Side-chain swaps in a minibinder against a Phyllobacterium PAS domain-containing protein

The target was a PAS domain-containing protein from Phyllobacterium.

Target sequence: MQPGKSHELIAYWEQLRGTRAAPERAEIAPAAISRQLADIFILQASAGGEAKFRLAGTRICSIHGRELKDSPFGTLWQTEDRRHISGLIANSLAGKKPVSINAEGMSVRERLSLFEFTLLPLASEASEQFMLGMIVSLGQPFWLESDSIIENSIRSIATLDSRRISRDQVVSRTLQSPKSAIHTIIGKKADHLRLLEGGKSSKQAKTDVKPLS

Starting binder sequence: MSLEEALFRFFSGLVGDPEYDEDVREIVRFIIEENPDLFDRDEPLTDEELWAIFDAFMRLLFGNAFSESSIRRVFERRKGRLRRIIEDYQRRRR

Predicted starting complex, target first:
């Protein structure tokens, strides 16, 4: 079982802020997160404006197949999710509450992968707000970084309580890996293979499809 | 090319990992063998029947890892190719 990179970043964020609502941007030491820099990003939001990538790690850019600096964060997400994403960021910044998003990414070649987004608000002036973020692949598929992710969709969202940094969160995220799910299928194959018999009778009359069983 | 090989290539491309090719072949073979009424007929499959095949593959290989909406989104982009594979087989067997 691997400890999660996101758990380490959240713990560091918690350590820096102490009793304050959030740490300041200047307190983030590159040396303390040097092992994770490729997976880290910073968002910047002006008053009334979209959150945009101020910085994005090389692995994040490689996964999405483009340089992300200055791009709106919303462009990573399917159109239907963009307003929800905007709301999450605004609420996180206002309340200084970390957010975790489990996402399903779709690639150019139409492959699916699971990601965890971690968003950690920073203390800042009201006119300019910043977030420290991380994107972690949960399955680490072989094709990642060679077959670019073109959009993400929200699977689930959690507002992180600082006291919930635990091994249980790391283990739960690991168990959602697509590769782990493949090994479970062998024991269940028989139950899924009759999907088509019961559902075809009424709809197929208009399409010239013959009943087959 | 056989229906099994054509469907294998279609689904293996979606998985993108050769280590699972044997699993992909087993699932494709099982879907074909358990649903002759869909493949051994003259009428083309409806979108709902194509979806059922695609969804069955994804659930058998990935379990509950992905939401139905994400699987549906991939399906909508790929259904034309899937339809063509099956229709070519239906034509050849006549």
């Amino acid at each position: 079982m691997q400890p999660g990179k996101s758990h380490e970043l959240i713990a560091y964020w918690e350590q820096l802020r102490g009793t304050r609502a959030a740490p300041e941007r200047a307190e983030i030491a590159p040396a303390a997160i040097s092992r994770q820099l490729a997976d880290i990003f910073i968002l910047q939001a002006s008053a009334g404006g979209e959150a945009k990538f101020r910085l994005a790690g090389t692995r994040i850019c490689s996964i999405h197949g483009r340089e992300l600096k200055d791009s709106p964060f919303g462009t990573l997400w399917q159109t239907e999710d963009r307003r929800h994403i905007s709301g999450l960021i605004a609420n996180s910044l206002a309340g200084k509450k970390p957010v975790s998003i489990n996402a399903e990414g779709m690639s150019v070649r139409e492959r699916l992968s699971l990601f965890e987004f971690t968003l950690l608000p920073l203390a800042s002036e009201a006119s300019e707000q910043f977030m420290l973020g991380m994107i972690v692949s949960l399955g680490q598929p072989f094709w990642l970084e060679s077959d670019s992710i073109i959009e993400n969709s929200i699977r689930s969202i959690a507002t992180l309580d600082s006291r919930r940094i635990s091994r249980d969160q790391v283990v739960s995220r690991t168990l959602q890996s697509p590769k782990s799910a493949i090994h479970t299928i062998i024991g269940k194959k028989a139950d899924h293979l009759r999907l088509l018999e019961g559902g075809k009778s009424s709809k197929q009359a208009k399409t010239d499809v013959k009943p087959l069983s | 090319m056989s229906l099994e090989e054509a469907l294998f290539r279609f689904f293996s491309g979606l998985v993108g990992d050769p280590e699972y090719d044997e699993d992909v072949r087993e699932i494709v073979r099982f879907i074909i063998e358990e649903n002759p009424d869909l493949f051994d007929r003259d009428e083309p499959l409806t979108d709902e029947e194509l979806w059922a095949i695609f969804d069955a593959f994804m659930r058998l290989l990935f379990g509950n890892a992905f939401s139905e909406s994400s699987i549906r989104r991939v399906f909508e982009r790929r259904k034309g190719r899937l339809r063509r594979i099956i229709e070519d087989y239906q034509r050849r067997r006549r």

All structures and binding outcomes were computed rather than measured.

Round 1 tested F30E+A65I+F66N. Binder Phe30 had rested against target Lys189, Ala190 and Leu193, Ala65 had a backbone hydrogen bond to target Arg155, and Phe66 covered target Leu112, Ser113 and Leu114. All told, the variant was predicted to bind far more weakly than the starting design. It could not be placed reliably. Losing both aromatic rings plausibly cost hydrophobic packing, although no swap was isolated.

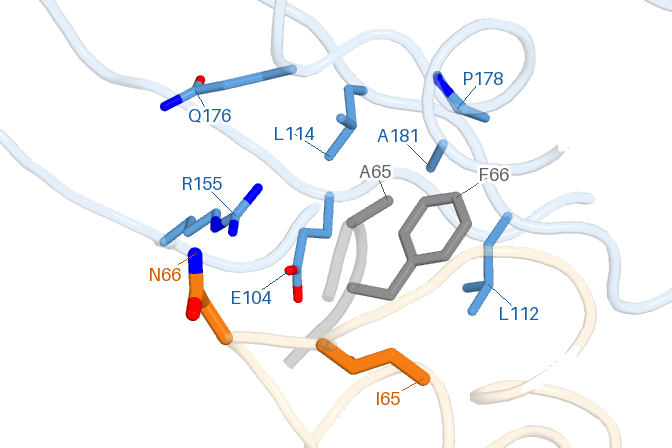
F66N and A65I laid onto the earlier pose near target Leu112, Leu114 and Arg155, with old side chains gray, new ones orange and target residues blue. Each close-up shows one of several predicted models, with close polar atoms joined by dashes; the text follows the consensus of the predictions, so the two can differ.

Round 2 tried E49D+I53Q. Binder Glu49 had hydrogen-bonded to target Gln204, while Ile53 had no lasting contact. In this model, the swaps left binding no better or worse. Neither new residue engaged the target, and in a shifted pose binder Ile27 met target Ile182 while binder Arg73 left target Met106. The Gln204 bond appeared dispensable.

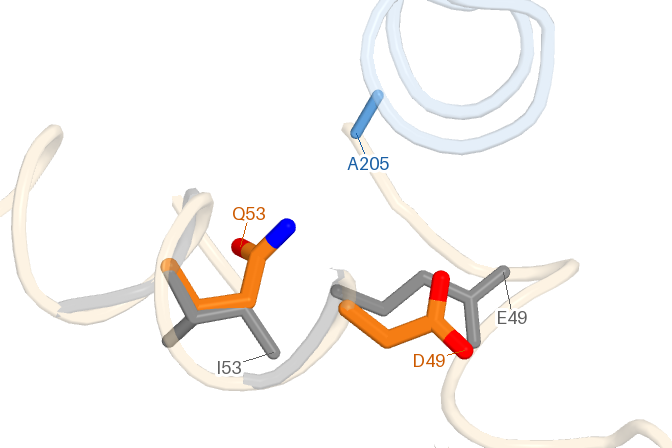
E49D and I53Q near target Ala205, with the old binder laid onto the new pose.

Round 3 replaced the same glutamate, the partner of target Gln204, through E49S. The variant was expected to bind on par with the running best, still the starting design. The pose moved and binder Ser49 hydrogen-bonded to target Glu197, perhaps an even trade of polar contacts.

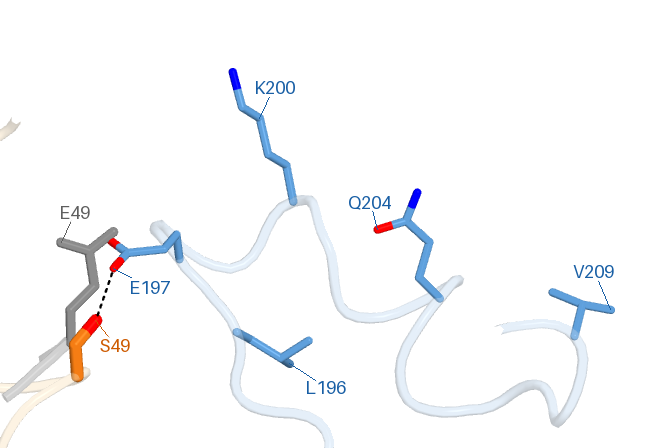
E49S beside target Glu197, Lys200 and Gln204.

Round 4 combined G13W+E43D+E48F. The backbone of binder Gly13 had hydrogen-bonded to target Arg111, binder Glu48 had a salt bridge with target Lys203, and binder Glu43 had no regular partner. Predicted affinity declined steeply from the running best. No dependable pose emerged. Crowding by tryptophan or loss of the salt bridge could have been responsible.

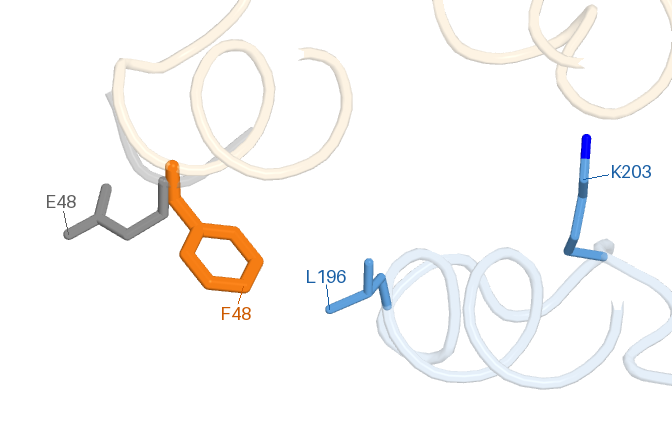
E48F beside target Leu196 and Lys203.

Round 5 introduced E34D+A65M+F66L. Binder Glu34 had no stable contact, Ala65 bonded to target Arg155, and Phe66 lay across the target strand from Leu112 to Leu114. Overall, modelled binding was much weaker. The complex was too uncertain to read, but a second setback involving binder Phe66 suggested that even hydrophobic leucine might not replace its ring.

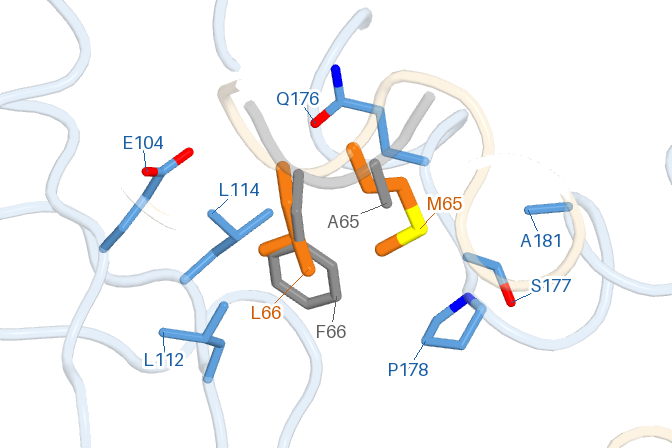
A65M and F66L near target Glu104, Leu112, Leu114 and Pro178.

Round 6 made the single swap L61K, where binder Leu61 had touched target Ile182. In the model, this left the binder better at binding, and the variant became the running best. Binder Lys61 found no steady partner, the pose shifted, and binder Arg73 lost its packing against target Met106. These contacts did not explain the gain.

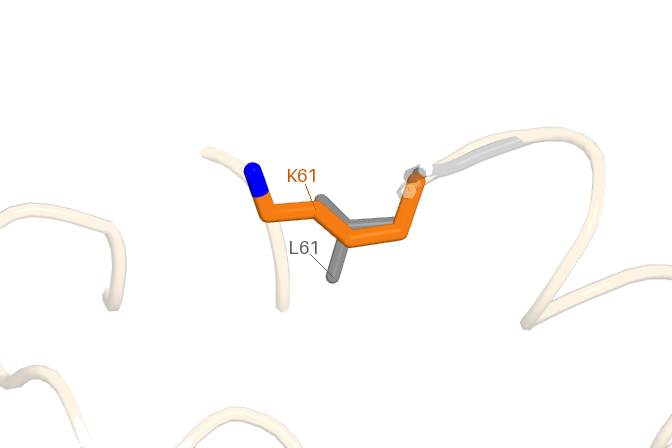
L61K, with the old binder laid onto the new pose and no target residue close enough to draw.

Round 7 added D17N+S67E+R77E to the L61K design. Binder Asp17 had leaned on target Phe142, Ser67 had hydrogen-bonded to target Glu104 through backbone and side chain, and Arg77 lay against target Met106 and Glu110. The variant was expected to bind far more weakly than the running best. It had no trustworthy pose, possibly because the new glutamates were repelled by target Glu104 and Glu110.

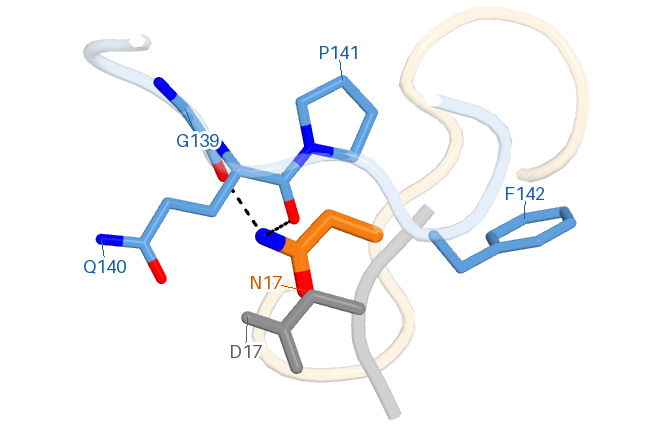
D17N beside target Pro141 and Phe142.

Round 8 tested I31M+A52L+F66M. Of the original binder residues, only Phe66 had consistently touched the target, along Leu112 to Leu114. Computed affinity fell far below the running best. Binder Met66 kept those neighbours and added target Glu104, and Leu52 reached target Leu193, while binder Met31 stayed unengaged. The shifted binder gained packing elsewhere, but its Ser70 no longer rested on target Leu112. Flexible methionine may have fitted the strand less well than a flat ring, although the other swaps could have contributed.

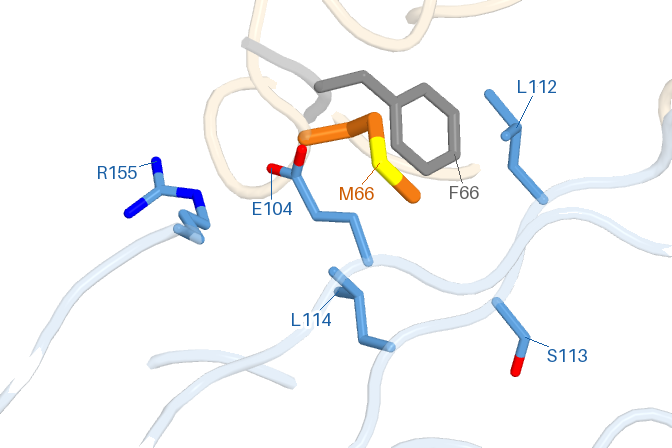
F66M against target Glu104, Leu112, Ser113 and Leu114.

Round 9 paired G13D+A65Q, at binder positions whose backbones had hydrogen-bonded to target Arg111 and Arg155, respectively. All told, the variant was predicted to bind more strongly, and both swaps joined L61K in the running best. The backbone bonds survived, and binder Asp13 formed salt bridges with target Arg109 and Arg111. In the adjusted pose, binder Glu34 met target Lys189, and binder Arg78 bonded to the backbone of target Glu110 while nearing the like-charged Arg111. Charge pairing by Asp13 was the likeliest benefit, but it was not tested alone.

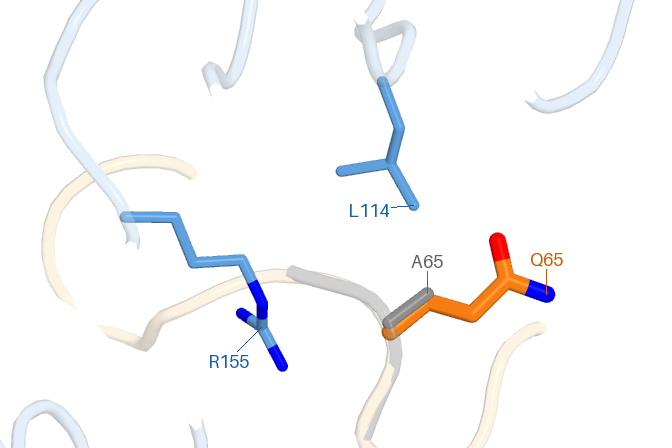
A65Q near target Leu114 and Arg155, with the old binder laid onto the new pose.

Round 10 tried N64D, where binder Asn64 had a backbone hydrogen bond to target Arg155. The modelled binder appeared neither better nor worse at binding. Its Asp64 kept the bond despite a change of pose, consistent with a contact that needed no particular side chain.

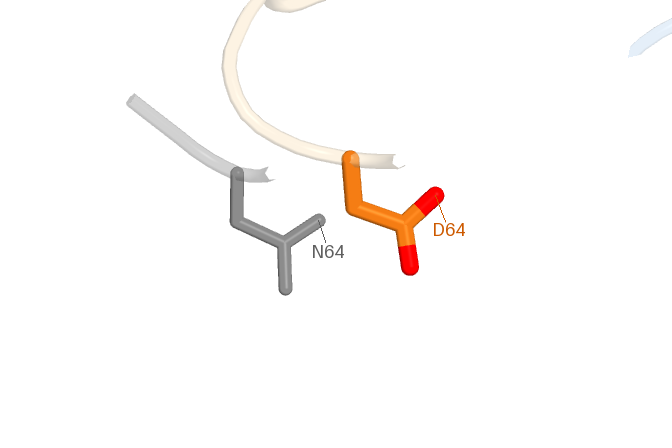
N64D, with no target residue near enough to show.

Round 11 introduced F30L+E34N+S69A. By then binder Phe30 rested on target Ile186 and Glu34 on target Lys189, while binder Ser69 had no persistent contact. Binding was expected to be stronger than that of the running best, and all three swaps were carried forward. The pose shifted, with binder Leu30 and Asn34 only grazing the target helix around Ile186 and Lys189. Smaller side chains may have let that helix settle differently, but the contacts gave no clear cause.

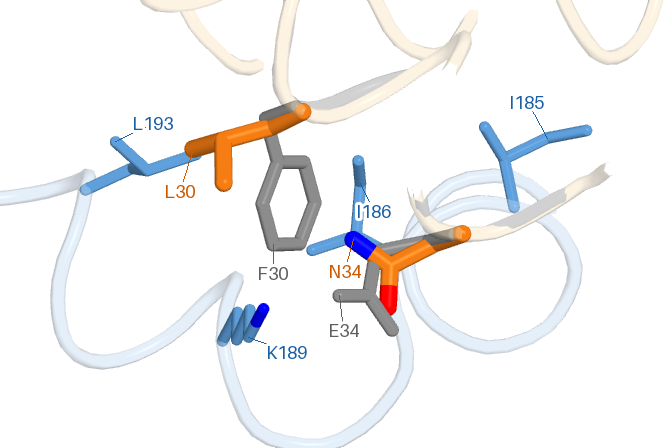
E34N and F30L near target Ile185, Ile186, Lys189 and Leu193, with the old binder laid onto the new pose.

Round 12 combined S12A+N64D. Binder Ser12 had no steady partner, and Asn64 still bonded to target Arg155. Predicted affinity showed no real departure from the running best. The backbone bond persisted as the pose moved. Binder Asn34 gained packing against target Ile186 and binder Arg73 lost a hydrogen bond to target Ser153, changes that may have cancelled.

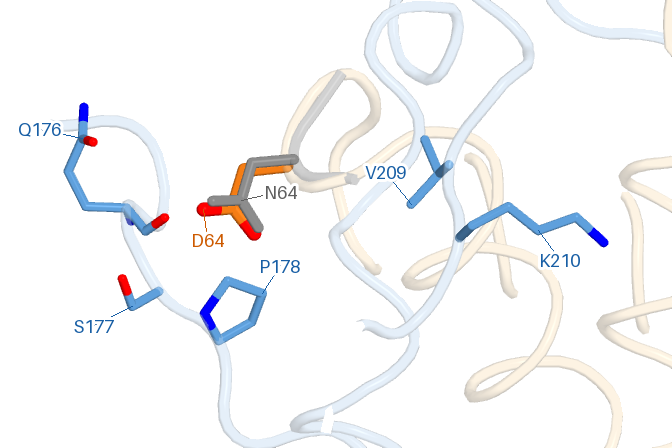
N64D near target Gln176, Ser177, Pro178 and Lys210.

Round 13 tested L14Q+A56M+V74R. Binder Leu14 had brushed target Glu110 and Arg111, Ala56 sat against target Ile185, and Val74 nestled among target Met106, Glu110 and Leu112. Taken together, the swaps made computed binding far weaker. No reliable complex was obtained. A long, charged arginine probably suited the valine's site poorly, although methionine could also have crowded target Ile185.

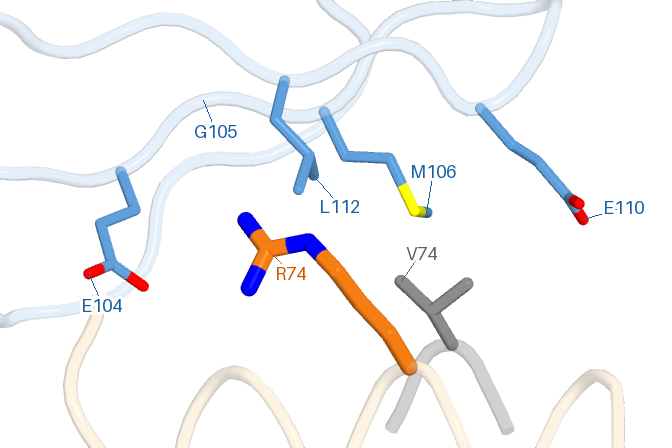
V74R among target Met106, Glu110 and Leu112.

Round 14 applied N64D alone to the running best, again at the binder residue whose backbone held target Arg155. In this model, binding was essentially unchanged. Binder Asp64 now only skimmed target Arg155 and Leu175, suggesting that even the backbone bond contributed little.

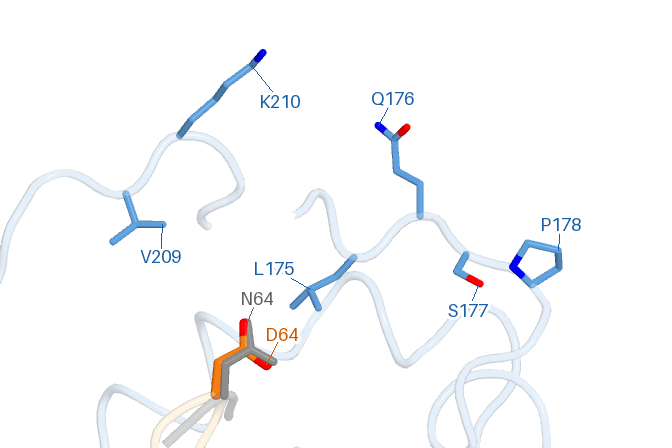
N64D near target Leu175, Gln176, Ser177 and Pro178.

Round 15 tried I31L+L60A. Binder Ile31 had contacted target Ile185, and Leu60 had lain against target Ile186 and Leu193. The variant was expected to match the running best and was not kept. Binder Leu31 lost steady contact, Ala60 lightly touched target Ile182 and Leu196, and binder Asn35 left target Ile185. A salt bridge from binder Arg81 to target Glu110 in the new pose may have compensated.

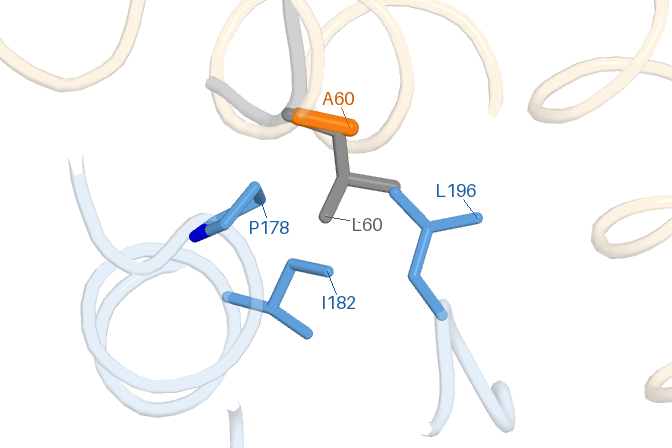
L60A near target Pro178, Ile182 and Leu196, with the old binder laid onto the new pose.

Round 16 paired L30N+F66I. Binder Leu30 had grazed target Ile186, Lys189 and Leu193, and Phe66 still covered target Leu112 to Leu114. Predicted affinity declined from the running best. Binder Asn30 packed against target Ile186, while Ile66 touched target Glu104, Leu112 and Leu114 but missed Ser113. The repositioned binder gained packing elsewhere, but its Arg78 lost the bond to the backbone of target Glu110. Branched isoleucine probably covered the strand less well than phenylalanine, though the swaps were not separated.

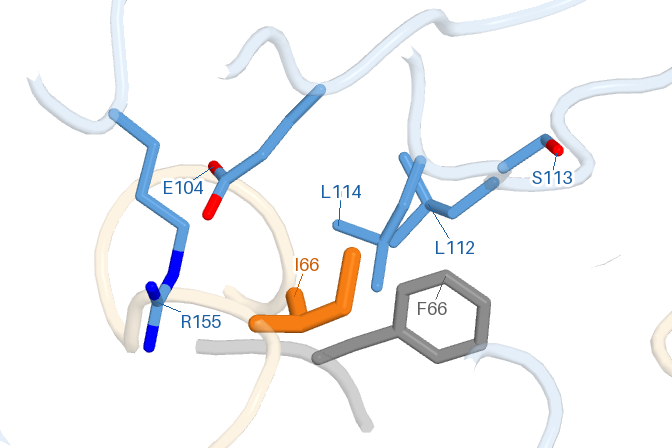
F66I against target Glu104, Leu112, Ser113 and Leu114.

The best design overall came from round 11, carried G13D+F30L+E34N+L61K+A65Q+S69A, and was predicted to bind far better than the start, with a confidently modelled interface.

Final binder sequence: MSLEEALFRFFSDLVGDPEYDEDVREIVRLIIENNPDLFDRDEPLTDEELWAIFDAFMRLKFGNQFSEASIRRVFERRKGRLRRIIEDYQRRRR

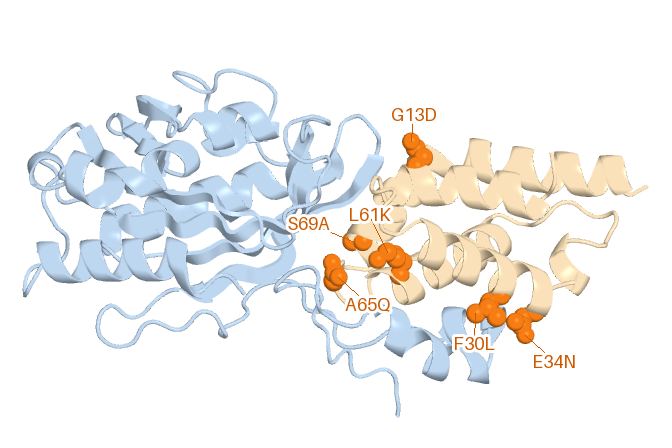
The whole final complex, with the target pale blue, the binder pale orange and side chains that differ from the start as orange spheres.

The predictions favored a binder anchored on the target's strands, with aromatic Phe66 over target Leu112 to Leu114 and compact, hydrophobic Val74 beside target Met106. Every variant lacking either fared worse, though always with other swaps present. Around them, the binder's small Ser67 and Ser70 hydrogen-bonded to target Glu104, its Arg73 paired with target Glu151, and its Arg77 and Arg78 met target Glu110. Acidic binder Asp13 complemented target Arg109 and Arg111.

Along the target helix around Ile185, the predictions tolerated varied packing and favored binder Leu30 and Asn34, introduced together with Ala69. They also preferred lysine to leucine at binder position 61, for no evident reason, and were indifferent to the swaps at 49 and 64. On the evidence of combined swaps, they disfavored replacing the binder's ring at 66, adding bulk at 13 or 74, and placing acidic side chains at 67 and 77, opposite the target's glutamates.